# Nanobody mutations at an interface with glycine cleavage system H protein

Target, bacterial glycine cleavage system H protein: MNFPENLRYTKDHEWIRVEGDVAIIGITDFAQHELGDIVYVEVETIGQSLEAGSVFGTVEAVKTVSDLYLPLAGTITELNPNLNNNPELVNSDPYGEGWMVKMKLNNVADVDTLMDAAAYQSLVS

Starting nanobody: EVQLVESGGGLVQTGDSLRLSCAASGSTSRISMMAWFRQAPGKQRELVARVTRRRSKYYADFAKVRFTISRDTAKQTVYLQMSSLRPEDTAVYYCAVNQGWTMYWGQGTQVTVSS

Structure prediction before any mutation:
Amino acid sequence: MNFPENLRYTKDHEWIRVEGDVAIIGITDFAQHELGDIVYVEVETIGQSLEAGSVFGTVEAVKTVSDLYLPLAGTITELNPNLNNNPELVNSDPYGEGWMVKMKLNNVADVDTLMDAAAYQSLVS
Amino acid sequence: EVQLVESGGGLVQTGDSLRLSCAASGSTSRISMMAWFRQAPGKQRELVARVTRRRSKYYADFAKVRFTISRDTAKQTVYLQMSSLRPEDTAVYYCAVNQGWTMYWGQGTQVTVSS
């Protein structure tokens, strides 16, 4: 399993990469492995301001469907346009081209409340 | 954690209809999906149908025409209406939910379709 050290993580298996006050969100390598082949990612919350822990979308695999939980409060600004035609990018490159949404964070300092790679690795190991 | 109780299985004739029910109880928050799976003797468990929190539905190819999944959120119950049953539909039918990131399973209910 891959646990990039430049990311923060949640107990709901989302990762977040912060670039200024903008963040990029996806699901971890562990999560995509547990779901199996991803067939659809649904986000209907573009433009909405949401609290941390809110459901912002769903990820559908062949056998199961999981909700996506927002790591930090903010406004969702973009869904990855490549996931409409290539949802398998979530499986093959979960930390790169398989990113799911971009958002503007309400308070960038809140990133410090999330797990680092070592803490997340301990959770799923 | 969630607890699941299936009902409605039994012995029926080819061409009959049968309605399966699965009631969820205990801790029922954070359920993203409810589903029916089946397992025939000597075979792998396979998805029959699933329905999401937003009532989006998916069916396996063998089920698309003959089976209907539905969810009653107030009763925390998922149903599988099976029509035009065939002997190859004979299996143990399992209710499943995805709660958080964990699949939970019922004990299963036997459906037997005689010719």

Residues are numbered sequentially along each chain, not by an antibody scheme.

The site centered on the target strand from Thr64 to Tyr69, which was contacted by nanobody residues including Ser32, Met33 and Asn98. Nanobody Arg30, Arg50 and Arg53 formed salt bridges with target Asp12, Glu60 and Asp67, respectively, while nanobody Trp101 lay against target His13 and the helical residues Ala31 and Leu35.

All structures and outcomes here came from computational prediction, not from an assay. Each design was made from, and compared with, the best one so far, called the working design.

## CDR2 and the flank of CDR3

Design 1 combined Arg53 to Lys with Ser56 to Thr, and predicted binding was weaker. Arg53 had paired with target Asp67, whereas Ser56 had only grazed target Glu60. The variant could not be placed reliably. Lysine keeps the charge but lacks arginine's broad hydrogen-bonding group, a possible cause, although the two mutations were not separated.

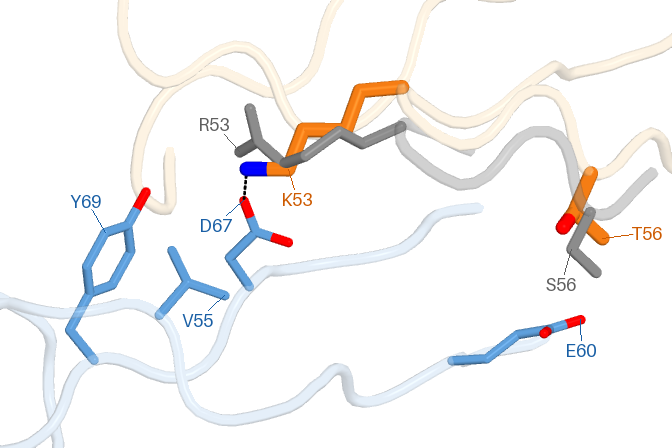
Arg53 to Lys and Ser56 to Thr, with old side chains in gray, new ones in orange, and target Val55, Glu60, Asp67 and Tyr69 in blue. Only one of the repeated predictions is pictured each time, with dashes for its possible hydrogen bonds; the discussion ignores those that don't recur across predictions.

In design 2, Arg50 to Phe was computed to be strongly unfavorable. Besides its salt bridge to target Glu60, the arginine had hydrogen-bonded to the target backbone at Ala61 and Val62 and rested against Val65. A phenyl ring can supply none of those polar interactions, which probably explains why no dependable binding arrangement emerged.

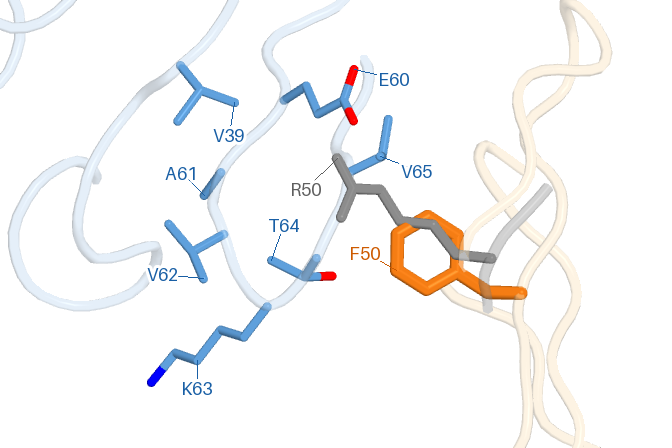
Arg50 to Phe, beside target Val39 and the stretch from Glu60 to Val65.

With Thr102 to Ile in design 3, computed binding went up. Neither residue made a consistent target contact, so direct interactions did not explain the gain. Neighboring nanobody Trp101 did gain packing against target Ile27, suggesting an indirect effect on how CDR3 sat. This became the working design.

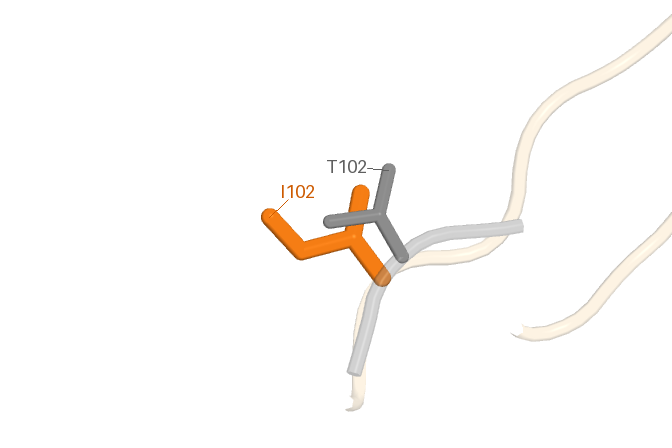
Thr102 to Ile, with no target residue near enough to be drawn.

Design 4 changed Arg50 to Pro, and computed binding dropped sharply. In the working design, Arg50 paired with target Glu60 and lay against Val65; the variant had no well-defined placement. Proline may distort the local backbone, but the loss it shared with phenylalanine was a long, positive side chain able to reach the acid.

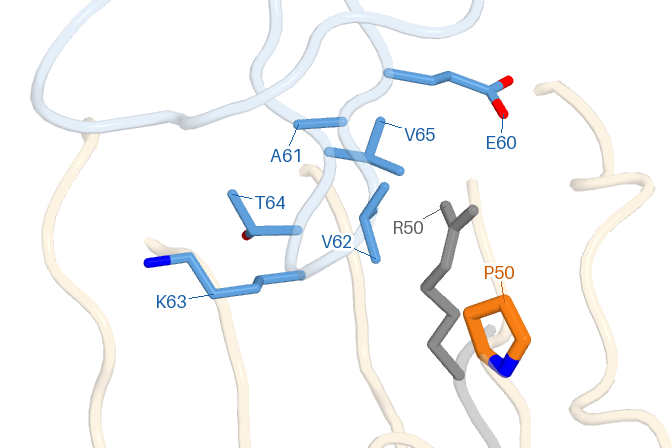
Arg50 to Pro, with target residues Glu60 through Val65.

Ser56 to Arg, in design 5, made predicted binding stronger. The serine had no persistent contact in the working design, whereas arginine reached target Tyr40 and Glu60 and formed a salt bridge with the latter. Added length and positive charge appeared to suit this acidic surface. Arg56 was carried forward with Ile102.

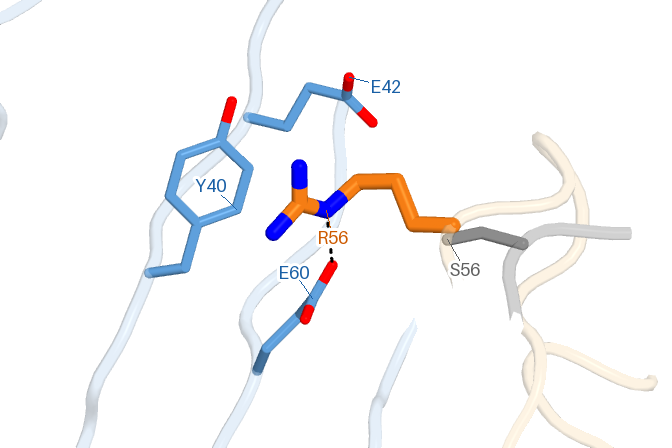
Ser56 to Arg, near target Tyr40, Glu42 and Glu60.

## The central strand and neighboring surfaces

Design 6 paired Arg56 to Gly with Asn98 to Ile, and predicted binding was much weaker. Glycine removed the side chain that had engaged target Tyr40 and Glu60. Isoleucine removed a CDR3 amide that had hydrogen-bonded to target Thr64, Ser66 and the backbone of Val65. The modelled complex was uncertain, and either mutation could have been responsible.

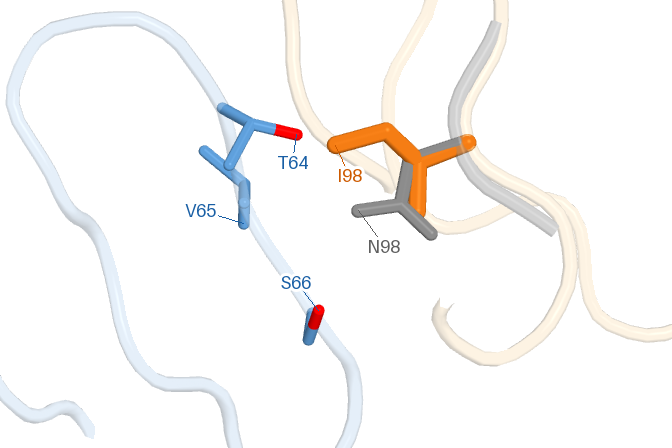
Asn98 to Ile, with the variant laid onto the earlier design's pose beside target Thr64, Val65 and Ser66.

Asn98 to Thr and Trp101 to Phe, together in design 7, were computed to be highly unfavorable. Thr98 kept only the hydrogen bond to target Thr64. Phe101 preserved the tryptophan's packing and added target Leu68, but could not donate its hydrogen bond to the backbone of target Asp12. Elsewhere, nanobody Met33 lost contact with target Val65, and nanobody Arg50 lost its bonds to the target backbone. This design alone could not apportion the loss.

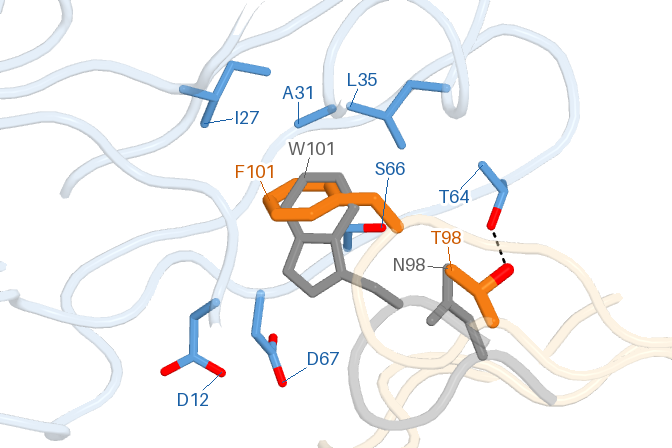
Asn98 to Thr and Trp101 to Phe, among target Asp12, Ile27, Ala31, Leu35, Thr64 and Ser66.

Design 8 carried Asn98 to Thr alone, and computed binding again fell steeply. The hydrogen bond to target Thr64 survived, while those to Ser66 and the Val65 backbone disappeared. This mutation was thus sufficient for a large loss, probably because a hydroxyl cannot bridge the partners that an amide reaches with its separate donor and acceptor groups.

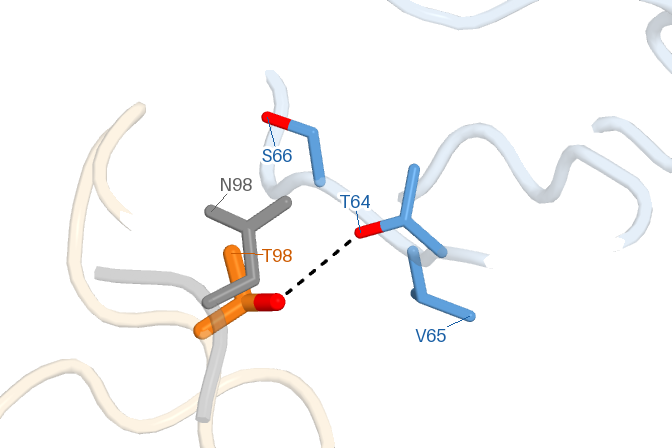
Asn98 to Thr, facing target Thr64, Val65 and Ser66.

In design 9, Arg54 to Lys accompanied Asn98 to Thr, giving far weaker predicted binding. In CDR2, Arg54 had formed salt bridges with target Glu42 and Glu44, and lysine retained only the one to Glu44. Thr98 again bonded only to target Thr64. Because that mutation was so costly by itself, the effect of the lysine could not be judged.

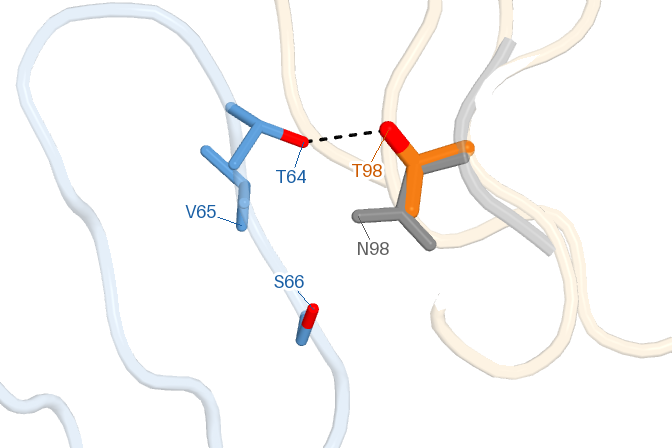
The Asn98 to Thr mutation of design 9, with target Thr64, Val65 and Ser66.

Gly100 to Leu, in design 10, left computed binding essentially unchanged. Where glycine had made no lasting contact, leucine lay against target Asp12, His13 and Tyr69, and its CDR3 neighbors gained packing against target Leu68, Glu34 and Thr64. However, nanobody Arg50 lost its bond to the backbone of target Val62, and nanobody Arg56 lost contact with target Tyr40. Gains and losses may have cancelled, and the working design was retained.

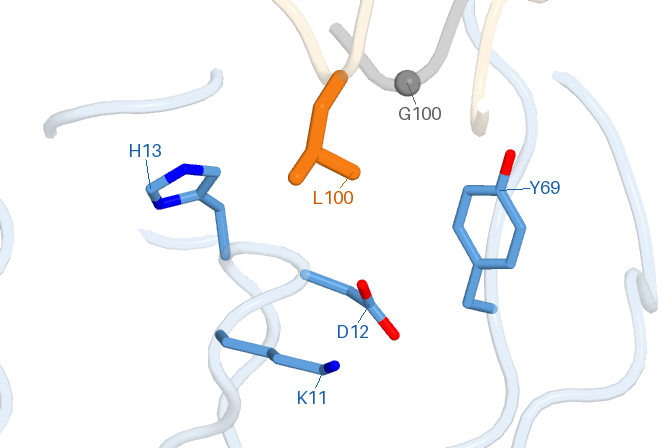
Gly100 to Leu, near target Lys11, Asp12, His13 and Tyr69.

Design 11 introduced Asn98 to Ser, which was computed to be very unfavorable. Serine held the hydrogen bond to the backbone of target Val65 but lost those to Thr64 and Ser66. Serine and threonine each preserved a different part of the network, and apparently neither part was enough.

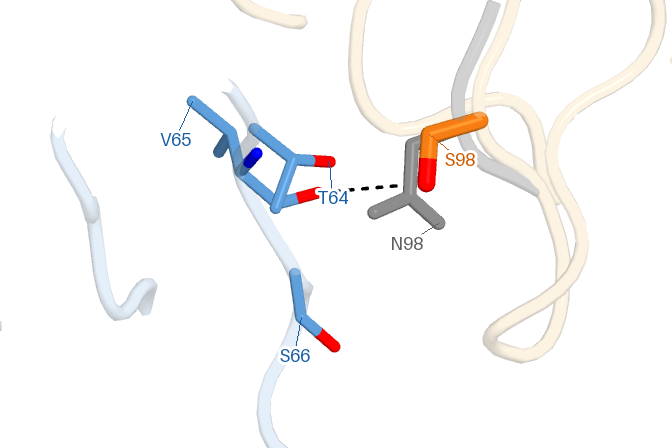
Asn98 to Ser, alongside target Thr64, Val65 and Ser66.

When design 12 combined Arg56 to Trp with Asn98 to Tyr, computed binding went down greatly. No reliable complex was obtained. Tryptophan could not replace the salt bridge to target Glu60, and tyrosine was possibly too large for the place where asparagine had bonded to the target strand. Their separate contributions remained unresolved.

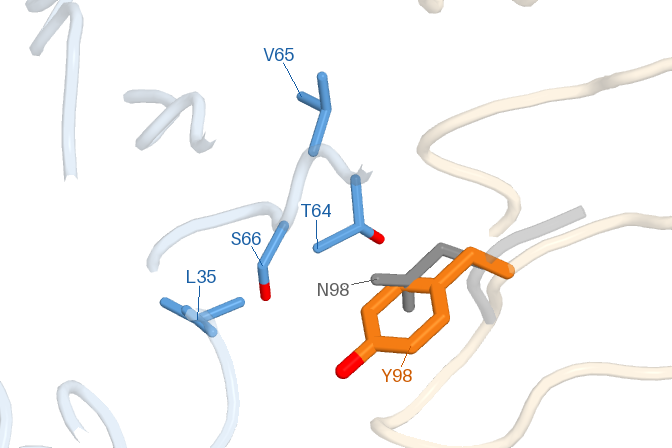
Asn98 to Tyr, with target Leu35, Thr64, Val65 and Ser66.

For design 13, with Arg54 to Ser and Arg56 to Tyr, predicted binding was much weaker. Ser54 no longer reached target Glu42 or Glu44, and Tyr56 only brushed target Glu60. Since nanobody Asn98 was intact, the result suggested that positive charge facing these glutamates mattered in its own right, without showing which arginine mattered more.

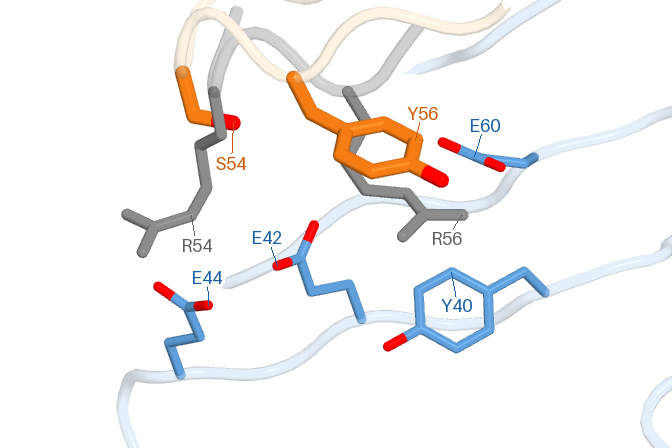
Arg54 to Ser and Arg56 to Tyr, opposite target Tyr40, Glu42, Glu44 and Glu60.

Design 14 joined Gly100 to Leu with Trp101 to Phe, and the pair was computed to be favorable. Leu100 added packing against target Asp12 and Tyr69. Phe101 gave up the bond to the backbone of target Asp12, but kept the contacts with His13, Ile27, Ala31, Leu35 and Ser66 and added Leu68 and Tyr69. In CDR1, Arg30 gained a hydrogen bond to the backbone of target Gly53, and Ser32 shifted its bonding from target Val65 to Asp67. Nanobody Arg50 lost its bonds to the target backbone.

Leu100 alone had been neutral, so phenylalanine helped in its presence, perhaps because a smaller ring let both side chains settle against this largely nonpolar patch. Phe101 was never tested alone. Both mutations entered the working design.

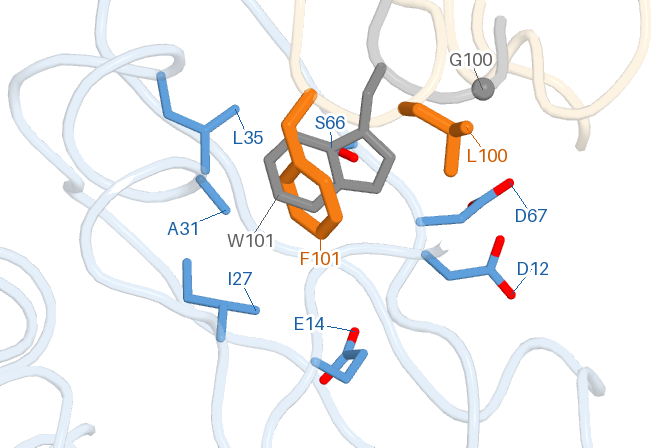
Gly100 to Leu and Trp101 to Phe, among target Asp12, Glu14, Ile27, Ala31, Leu35, Ser66 and Asp67.

## CDR1 and CDR3 along the central strand

Met33 to Trp, in design 15, sent computed binding sharply down. The flexible methionine had fitted against target Thr64 and Val65, and the variant could not be positioned with confidence. A rigid, bulky indole probably did not fit so close to the strand.

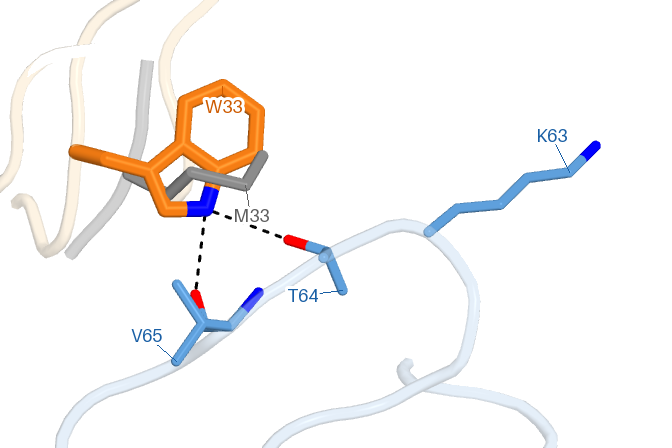
Met33 to Trp, next to target Lys63, Thr64 and Val65.

Design 16 changed Asn98 to Leu, and predicted binding was weaker. In this working design, Asn98 hydrogen-bonded to target Thr64 and rested against Ser66; leucine touched both but formed no hydrogen bond. Nanobody Ser32 also lost its bonds to target Asp67 and Tyr69 and returned to the Val65 backbone. The penalty was smaller than for earlier replacements, possibly because leucine resembles asparagine in shape or because the amide now had less bonding to lose.

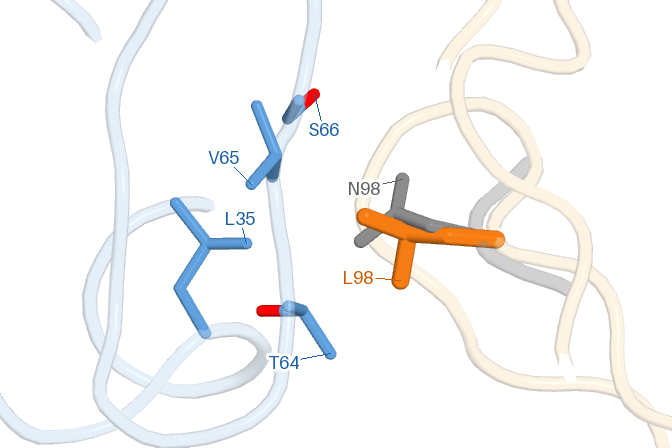
Asn98 to Leu, beside target Leu35, Thr64, Val65 and Ser66.

In design 17, Arg30 to Trp was computed to be strongly unfavorable. Tryptophan still lay against target Tyr69 but lost the salt bridge to Asp12 and the bond to the Gly53 backbone. Nanobody Ser32 also lost its hydrogen bond to target Tyr69. Aromatic packing seemed unable to compensate for the missing polar interactions.

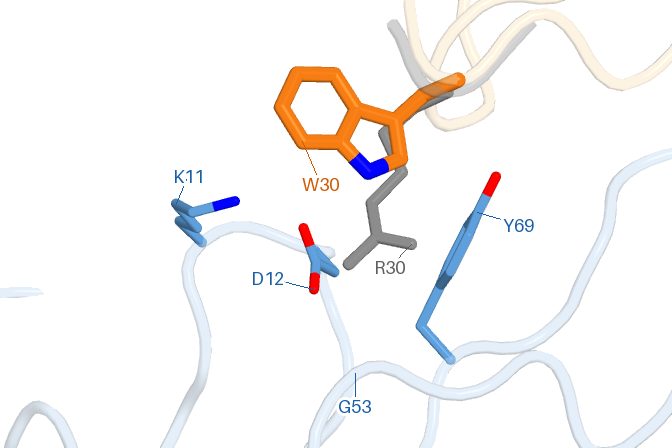
Arg30 to Trp, near target Lys11, Asp12, Gly53 and Tyr69.

With Ser32 to Leu in design 18, predicted binding was far weaker. Serine had sat against target Ser66 and Asp67, hydrogen-bonding to Tyr69 and to the side chain and backbone of Asp67. The variant gave no trustworthy placement, plausibly because leucine removed the hydroxyl and crowded the strand.

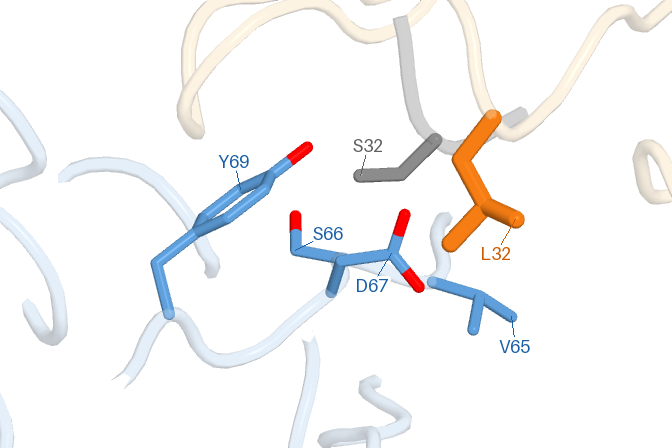
Ser32 to Leu, facing target Val65, Ser66, Asp67 and Tyr69.

## The interface as a whole

Design 14 was the best overall, carrying Ser56 to Arg, Gly100 to Leu, Trp101 to Phe and Thr102 to Ile. Its predicted binding was much stronger than that of the starting nanobody, and its interface was modelled with confidence.

Final nanobody: EVQLVESGGGLVQTGDSLRLSCAASGSTSRISMMAWFRQAPGKQRELVARVTRRRRKYYADFAKVRFTISRDTAKQTVYLQMSSLRPEDTAVYYCAVNQLFIMYWGQGTQVTVSS

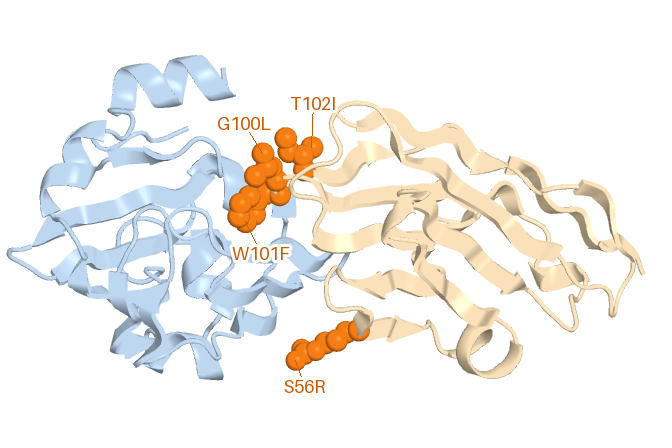
The final complex, with the target in pale blue, the nanobody in pale orange and the side chains that differ from the start as orange spheres.

The predictions favored arginines opposite the target's acids. In the final complex, nanobody Arg30, Arg50, Arg53 and Arg56 paired with target Asp12, Glu60, Asp67 and Glu42, respectively, Arg56 having changed partner from Glu60. Along the central strand, they favored compact hydrogen-bonding side chains at nanobody Ser32 and Asn98, with a flexible Met33 alongside.

In CDR3, the predictions favored a hydrophobic group: Leu100 against target Asp12 and Tyr69, together with Phe101 against target Ile27, Ala31, Leu35 and Leu68, and Ile102, which in the final complex reached target Phe30 and Glu34. They disfavored replacing the salt-bridging arginines with uncharged residues, adding bulk at nanobody positions 32 and 33, and exchanging the amide of Asn98, even for a small polar side chain.